The target was a bacterial protein containing a cyclic nucleotide-binding domain. The site, approached by an antibody Fv, spanned a helix and loop near the N-terminus, a nearby strand region and a helix toward the C-terminus. All structures and binding effects here were predicted by computation, and none is an experimental finding.

Target sequence: MAPSPETLAFLREVRLFAAFADADLLAVAELLRTRTLRRRQVLFREGDRGDEMFIVRRGTMLVSKEITGKVEQVLVRVEAGDFFGEMSLLDGSPRSASVQADTDATLLVLGRESLQVLTDHAPHAAAVFFYSMVQVFIERLRRSTLQVAEATRWGLEATGLDVDSR

Starting Fv: VH: QVQLQQSGAEVKKPGSSVKVSCKASGGTSSKYLFSWVRQAPGQGLEWMGGISPSSGTPNYAQKFQGRVTITADESTSTAYMELSSLRSEDTAVYYCAQSRTKIIRFDYWGKGTLVTVSS VL: SYVLTQPPSASGTPGQRVAISCSGSNSIMFFFVFHWYQQLPGAAPKLLIYSNSNRPSGVPDRFSGSNSGTSASLAISRLQSEDEADYYCAADQLSTYTAVFGGGTKVTVL

Modelled complex:
């Protein structure tokens, strides 16, 4: 199904797709489906099987994990222009967190079958997509490494160990 | 539509620090990506760094890593840039700018804050 | 980090076409997203072209952008005296979430 002009305009403003040539962007956009959610509607729960990734077109999604004593901890808010759910899409692992709508939301959905179609029939667009995804993962890994270093330093200081010792 | 109001001009001595503020108003600008861009007299634009208010994690140009601290307060739609260990070559107009997307581009610009570093 | 190189100046007479190049120096990536900014004398910069070729509302259609490989070009057709300004390209680096400006090009209308 041909994507709307509004969908294409939105995708050009998403970091993941910012470097796409028109033909590559169209190839991906033709494979996206739209999903709407009402505020507080649960999209999926931690441990669910899943094979879709989601790009937030409008609204905000809450990512959370259950911690001790059935307490839910919100880990991150995913806003318009961001994406989530890609790990289950890419490697088939169960959902690593629960996701629900914080507001009314609109999502663009890429499923495993659609990703296969992209890879088989638009290999240049698939290459651009995976390369862009790798760049986002590099940024996320650098950020996570910094967060771990901060947490480790804080923990070592609390135990009396010097994190900067030579 | 989106307006960026920056704090006023400052005169500083070498070795000191300066903190410039930028308040965004209009639309959903409280969530937009902030950037700081400076321009020394007669020189070009230099991107210093930026921050998304929702993530709270700044990103800095390598040249300023270690001297610049960028923070944001989503509740007040305000970003701050602090530059330490000032030198005379830090004399510049400091612009704040916003992107209405997660792409680093500067859709909206403040009027700039002149910081003069002199003995 | 990579460097964006622009010619320091360009000139033309009213009605002519002027083009400004912007080239990346460290091009391990095949895809670049370029933005262009106009800075009139004494003013803050303003967004002129985004994502290689898109014009924001209010920017005249005589301004156009294009890209090829690791380089970009801004063209000003039907040059007018009010186009005399400094023009900057900029690029966004996805893997570090950082940006860089080119050195700027001063356009003179003769």
């Amino acid at each position: 199904m041909a994507p709307s002009p509004e969908t294409l305009a939105f995708l050009r403003e998403v970091r993941l797709f910012a470097a796409f040539a028109d033909a590559d962007l169209l190839a991906v956009a033709e494979l996206l489906r739209t999903r709407t959610l009402r505020r507080r509607q649960v999209l999926f729960r931690e441990g669910d099987r899943g094979d879709e990734m989601f790009i937030v077109r409008r609204g905000t999604m809450l990512v959370s994990k259950e911690i001790t004593g059935k307490v839910e901890q919100v880990l991150v808010r995913v806003e318009a222009g961001d994406f989530f759910g890609e790990m289950s899409l890419l490697d088939g692992s169960p959902r690593s967190a629960s996701v629900q709508a914080d507001t009314d939301a609109t999502l663009l959905v890429l499923g495993r079958e659609s990703l296969q179609v992209l890879t088989d029939h638009a290999p240049h667009a698939a290459a651009v997509f995976f390369y862009s995804m790798v760049q986002v993962f590099i940024e996320r890994l650098r950020r996570s490494t910094l967060q771990v270093a901060e947490a480790t330093r804080w923990g070592l200081e609390a135990t009396g160990l010097d994190v900067d010792s030579r | 539509q989106v307006q960026l109001q920056q704090s006023g001009a400052e005169v500083k001595k070498p070795g000191s620090s300066v903190k410039v503020s930028c308040k965004a108003s209009g639309g959903t600008s409280s969530k937009y990506l902030f950037s700081w861009v400076r321009q020394a007299p007669g020189q070009g634009l230099e991107w210093m760094g930026g921050i998304s208010p929702s993530s709270g994690t700044p990103n800095y140009a390598q040249k300023f890593q270690g001297r610049v601290t960028i923070t944001a307060d989503e509740s007040t739609s305000t970003a701050y840039m602090e530059l330490s260990s000032l030198r005379s070559e830090d004399t510049a107009v400091y612009y704040c700018a916003q992107s209405r997307t997660k792409i680093i581009r500067f859709d909206y610009w403040g009027k700039g804050t002149l910081v003069t570093v002199s003995s | 980090s990579y460097v964006l190189t622009q010619p320091p100046s360009a000139s033309g007479t009213p009605g002519q076409r002027v083009a400004i190049s912007c080239s990346g120096s460290n091009s391990i990536m095949f895809f670049f997203v370029f933005h262009w900014y106009q800075q009139l004398p004494g003013a803050a910069p303003k967004l002129l072209i985004y994502s290689n070729s898109n014009r924001p509302s209010g920017v005249p259609d005589r301004f156009s952008g294009s890209n090829s490989g690791t380089s970009a070009s801004l063209a000003i057709s039907r040059l007018q005296s009010e186009d005399e300004a400094d023009y900057y390209c900029a690029a966004d680096q996805l893997s570090t979430y950082t940006a860089v400006f080119g050195g700027g090009t001063k356009v003179t209308v003769l």

Numbering is sequential along each chain. Binder residues are marked HC (heavy chain) or LC (light chain), and unmarked residues are the target's. The best design so far served as the reference, beginning with the starting Fv.

## Design 1: LC 93

Within the binder, changing LC Q to Y at position 93 was predicted to decrease affinity sharply. This CDR-L3 glutamine had made a backbone hydrogen bond to R15, whereas the variant could not be placed reliably. Tyrosine has the same backbone, so its ring may simply have lacked room.

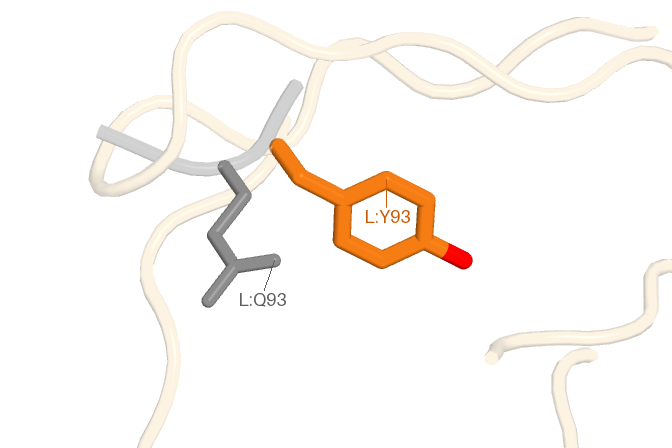
LC Q to Y at position 93, with the old side chain gray and the new one orange; target residues, blue in close-ups, were too distant to draw. Throughout, dashed lines are the polar contacts of just the one model drawn; the description keeps to bonds found in a majority of the models.

## Design 2: HC 54 and 101, LC 29

With HC S to I at position 54, HC T to A at position 101 and LC M to F at position 29, modelled binding was weaker than in the reference. HC I54 lost serine's hydrogen bond to E79, HC A101 still lay against E13, and LC 29 remained without a steady partner. Elsewhere, HC K102 gained contacts with E13 and G81, while LC F31 left A19 and LC S95 lost its backbone bond to R142. No single mutation could be blamed.

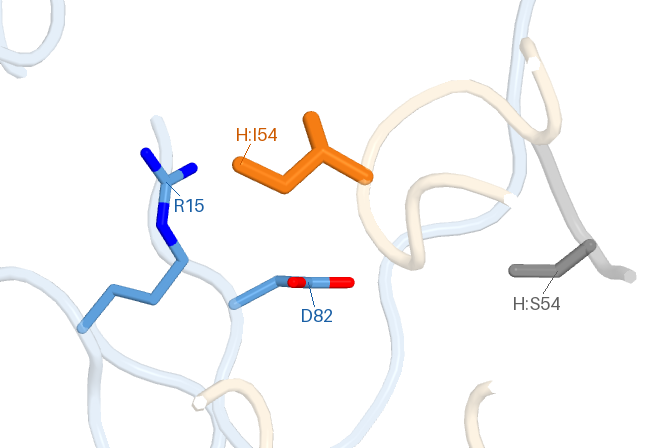
HC S to I at position 54 with R15 and D82, the old binder overlaid on the new pose.

## Design 3: HC 54

For HC S to F at position 54, the prediction was essentially unchanged binding. This CDR-H2 residue traded its hydrogen bond to E79 for packing against R77 and E79, and HC K102 also settled against E79. The exchange apparently broke even, and serine stayed.

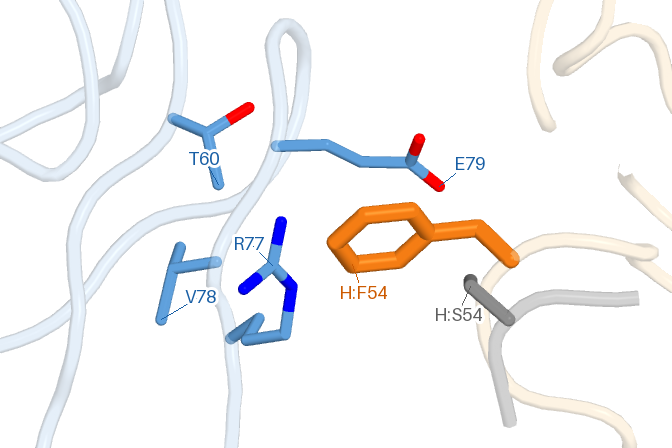
HC S to F at position 54, with T60, R77, V78 and E79.

## Design 4: LC 33

Changing LC V to L at position 33 left the binder's computed affinity about the same. Both side chains reached from CDR-L1 to A18 and A19, so the extra carbon found no new partner on this small hydrophobic patch. Valine was retained.

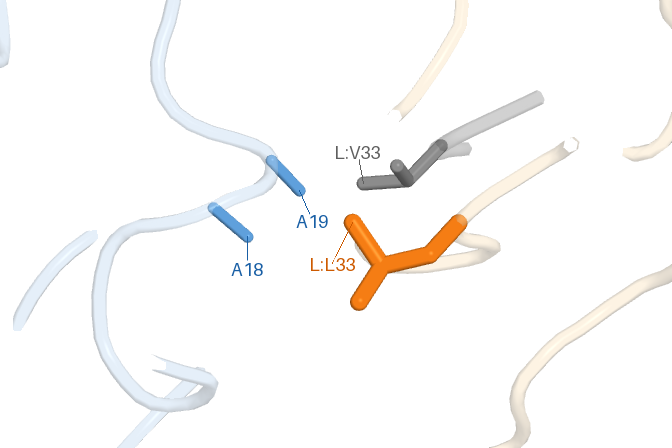
LC V to L at position 33, with A18 and A19.

## Design 5: HC 103, LC 33 and 94

In the variant with HC I to F at position 103, LC V to I at position 33 and LC L to E at position 94, predicted binding was far weaker than in the reference. No dependable pose emerged. HC I103 had fitted against E13, V14, R15 and A18, LC V33 against A18 and A19, and LC L94 against R15, Q135 and V136. Crowding by the ring or burial of the new charge was plausible, but neither was tested alone.

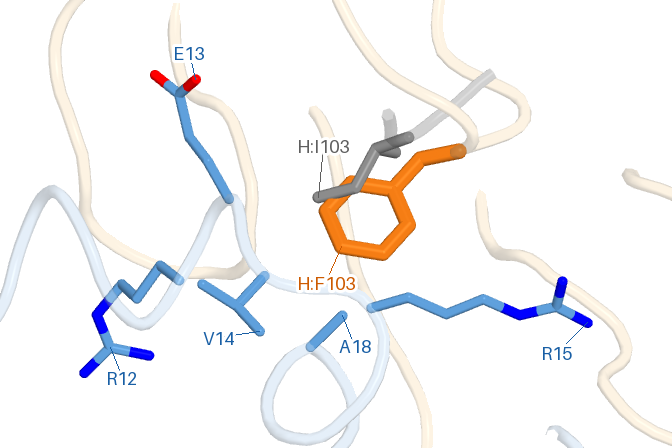
HC I to F at position 103, with R12, E13, V14, R15 and A18.

## Design 6: HC 59 and 105, LC 97

Next came HC N to W at position 59, HC R to K at position 105 and LC Y to F at position 97, with a prediction of greatly reduced binding. HC N59 had grazed E139 and R143, HC R105 had formed a salt bridge with E13, and LC Y97 had rested on R15 and E139. The variant's placement was too uncertain to show which mutation mattered.

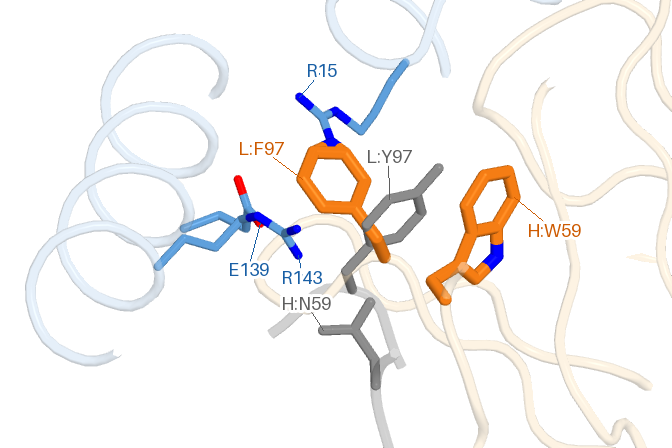
LC Y to F at position 97 and HC N to W at position 59, with R15, E139 and R143.

## Design 7: LC 30

Within the binder, changing LC F to G at position 30 increased predicted affinity, giving a new reference. The phenylalanine had made no lasting contact, glycine only brushed Y131, and neighbouring LC F31 lost its packing on A19. These contacts did not explain the gain; perhaps glycine relieved strain in CDR-L1.

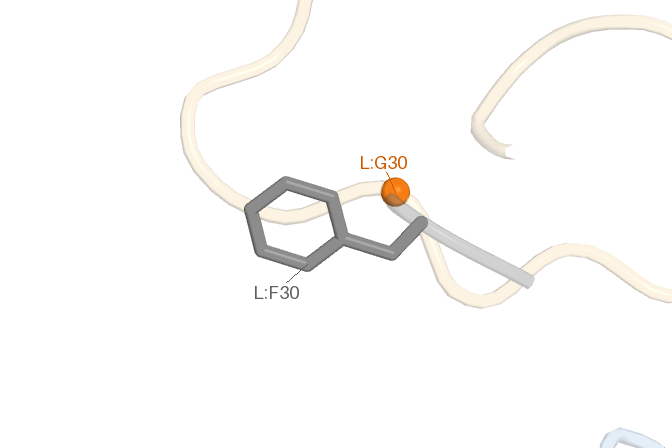
LC F to G at position 30, with no target residue near enough to draw.

## Design 8: HC 57

With HC T to Q at position 57, modelled binding was about as strong as in the reference. Glutamine kept this CDR-H2 position against R143 and added a hydrogen bond to it, which may only have replaced bonds to water. Threonine stayed.

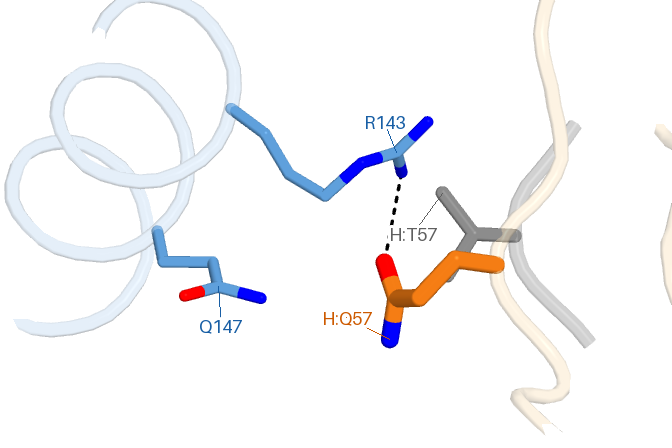
HC T to Q at position 57, with R143 and Q147.

## Design 9: LC 31

For LC F to D at position 31, the prediction was a large loss of binding. The ring had packed against V128 and Y131, and the aspartate variant found no convincing pose. A carboxylate, costly to strip of water, probably suited that hydrophobic surface poorly.

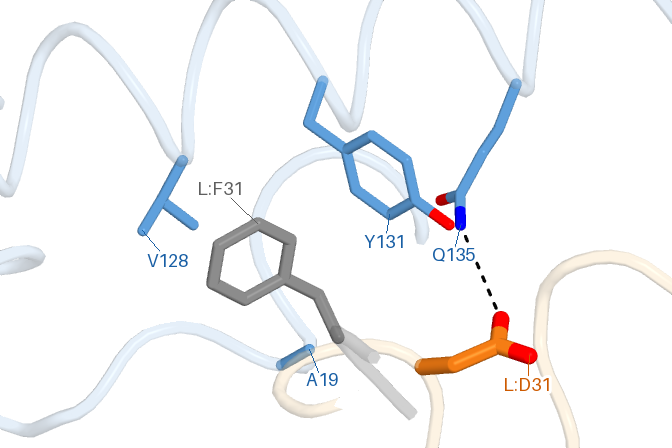
LC F to D at position 31, with A19, V128, Y131 and Q135.

## Design 10: LC 94

Changing LC L to H at position 94 steeply decreased computed affinity. This CDR-L3 leucine had nestled among R15, S132, Q135 and V136, with a backbone bond to R15; with histidine, the pose became uncertain. The spot seemed to prefer an aliphatic side chain, consistent with the glutamate-containing design 5.

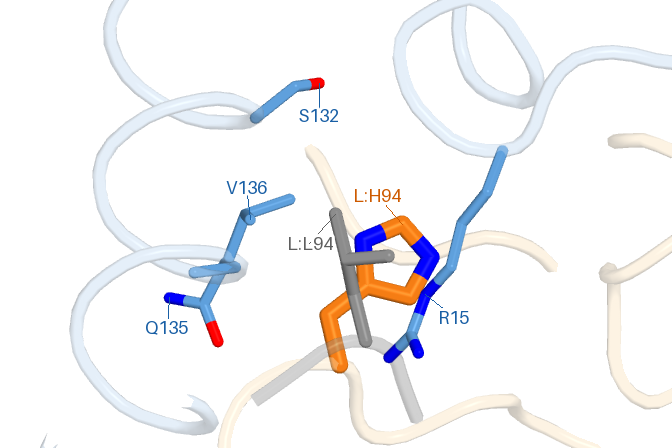
LC L to H at position 94, with R15, S132, Q135 and V136.

## Design 11: HC 105

In the variant with HC R to K at position 105, predicted binding was stronger than in the reference, and the mutation was kept. Lysine preserved the CDR-H3 salt bridge to E13. Framework residue LC Y50 gained packing and a hydrogen bond with E13, perhaps because the slimmer cation left room, and LC F31 regained A19. Lost were HC K102's contact with D82 and the hydrogen bonds from LC L94 to R15 and LC S95 to Q135. Design 6 had therefore probably suffered from its other mutations, or their combination with this one.

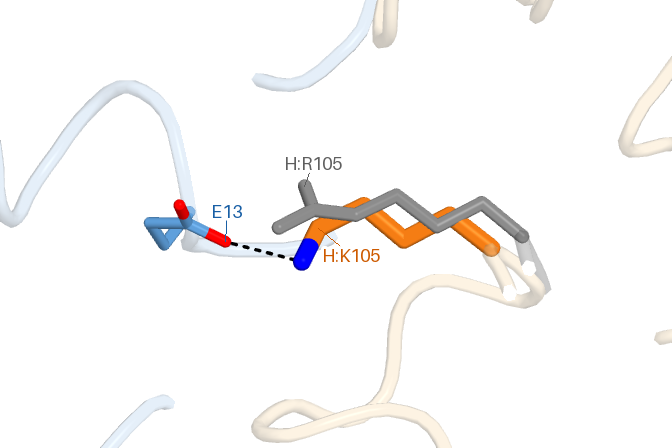
HC R to K at position 105, with E13.

## Design 12: HC 30 and 104, LC 31

For HC S to N at position 30, HC I to L at position 104 and LC F to L at position 31, the prediction was enhanced binding, and all three entered the reference. LC L31 kept A19, Y131 and Q135 and added S132, while HC 30 still lacked a steady partner and HC 104 still only skimmed R15. LC L94 recovered its backbone bond to R15, but E79 lost its hydrogen bond with HC S54 and salt bridge with HC K102. A better fit at LC 31 was plausible, though not isolated.

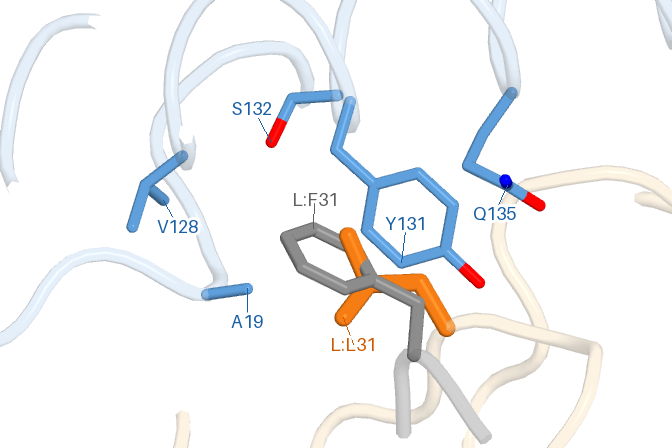
LC F to L at position 31, with A19, V128, Y131, S132 and Q135.

## Design 13: LC 51

Within the binder, changing LC S to W at position 51 was predicted to decrease affinity severely. The CDR-L2 serine had lain just within reach of R12 and A18, and the variant could not be positioned with confidence. The indole probably overfilled that gap.

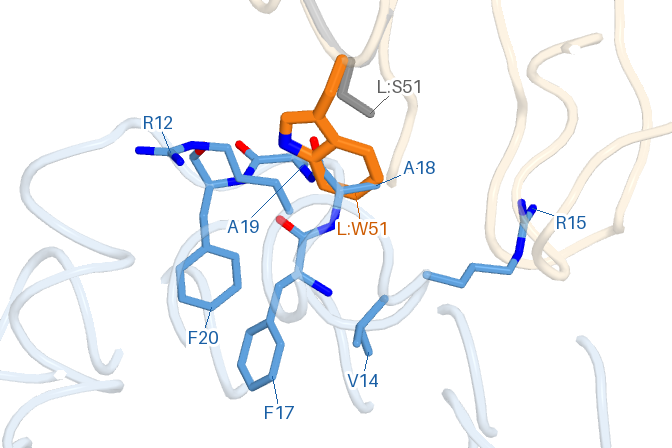
LC S to W at position 51, overlaid on the earlier pose, with target residues including R12, R15 and A18.

## Design 14: HC 102

With HC K to R at position 102, modelled binding was far weaker than in the reference. Arginine kept the packing and backbone bond to R15 and even added a salt bridge to D82. However, LC L31 lost Q135 and LC S95 lost its backbone bond to R142. Accommodating arginine may have shifted the LC on the helix, though the contacts hardly explained so large a drop.

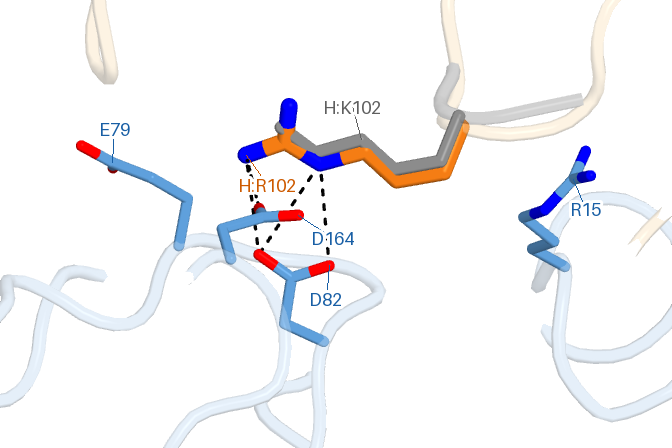
HC K to R at position 102, with R15, E79, D82 and D164.

## Design 15: HC 31, 100 and 102

For HC K to S at position 31, HC R to K at position 100 and HC K to E at position 102, the prediction was much poorer binding. HC K31 and HC R100 had formed salt bridges with E79 and E13 respectively, and HC K102 had held R15. No trustworthy pose remained. Removing one positive charge and reversing another near E79 and D82 probably hurt, but the effects could not be separated.

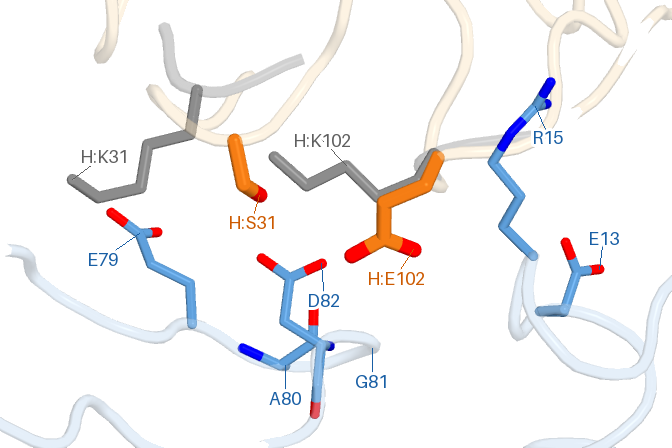
HC K to E at position 102 and HC K to S at position 31, overlaid on the earlier pose, with target residues including E13, R15, E79 and D82.

## What the predictions favored

Design 12 was the best overall, with far better predicted binding than the starting Fv. It carried LC G30, LC L31, HC N30, HC L104 and HC K105.

Final Fv: VH: QVQLQQSGAEVKKPGSSVKVSCKASGGTSNKYLFSWVRQAPGQGLEWMGGISPSSGTPNYAQKFQGRVTITADESTSTAYMELSSLRSEDTAVYYCAQSRTKILKFDYWGKGTLVTVSS VL: SYVLTQPPSASGTPGQRVAISCSGSNSIMGLFVFHWYQQLPGAAPKLLIYSNSNRPSGVPDRFSGSNSGTSASLAISRLQSEDEADYYCAADQLSTYTAVFGGGTKVTVL

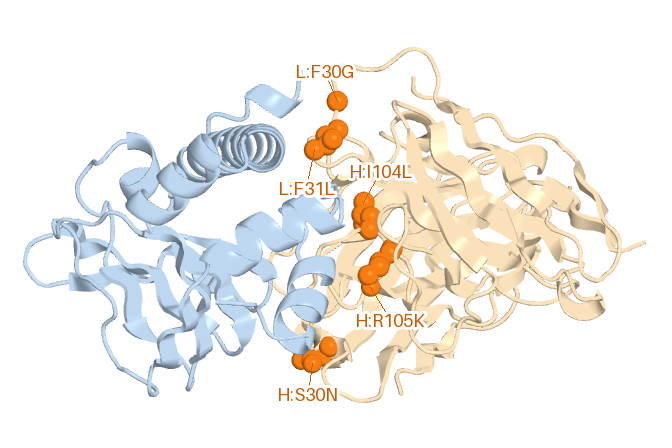
The final complex, with the target pale blue, the binder pale orange and the mutated side chains as orange spheres.

The predictions favored a binder centred on E13 and R15 with complementary charges: HC R100 and HC K105 at E13, LC D92 at R15, and HC K31 at E79. Lysine was preferred to arginine at both HC 102 and HC 105. Backbone bonds from HC K102, LC Q93 and LC L94 also held R15, with HC I103 and LC Y97 packed against it.

Around A18, A19 and the helix bearing Y131 and Q135, they favored medium-sized hydrophobic side chains at LC 31, 33 and 94, alongside glycine at LC 30 and the backbone bond from LC S95 to R142. They disfavored aspartate at LC 31, histidine at LC 94, large aromatics at LC 51 and 93, and probably loss of positive charge near E79. Extra contacts at HC 54 and 57 brought no clear predicted benefit.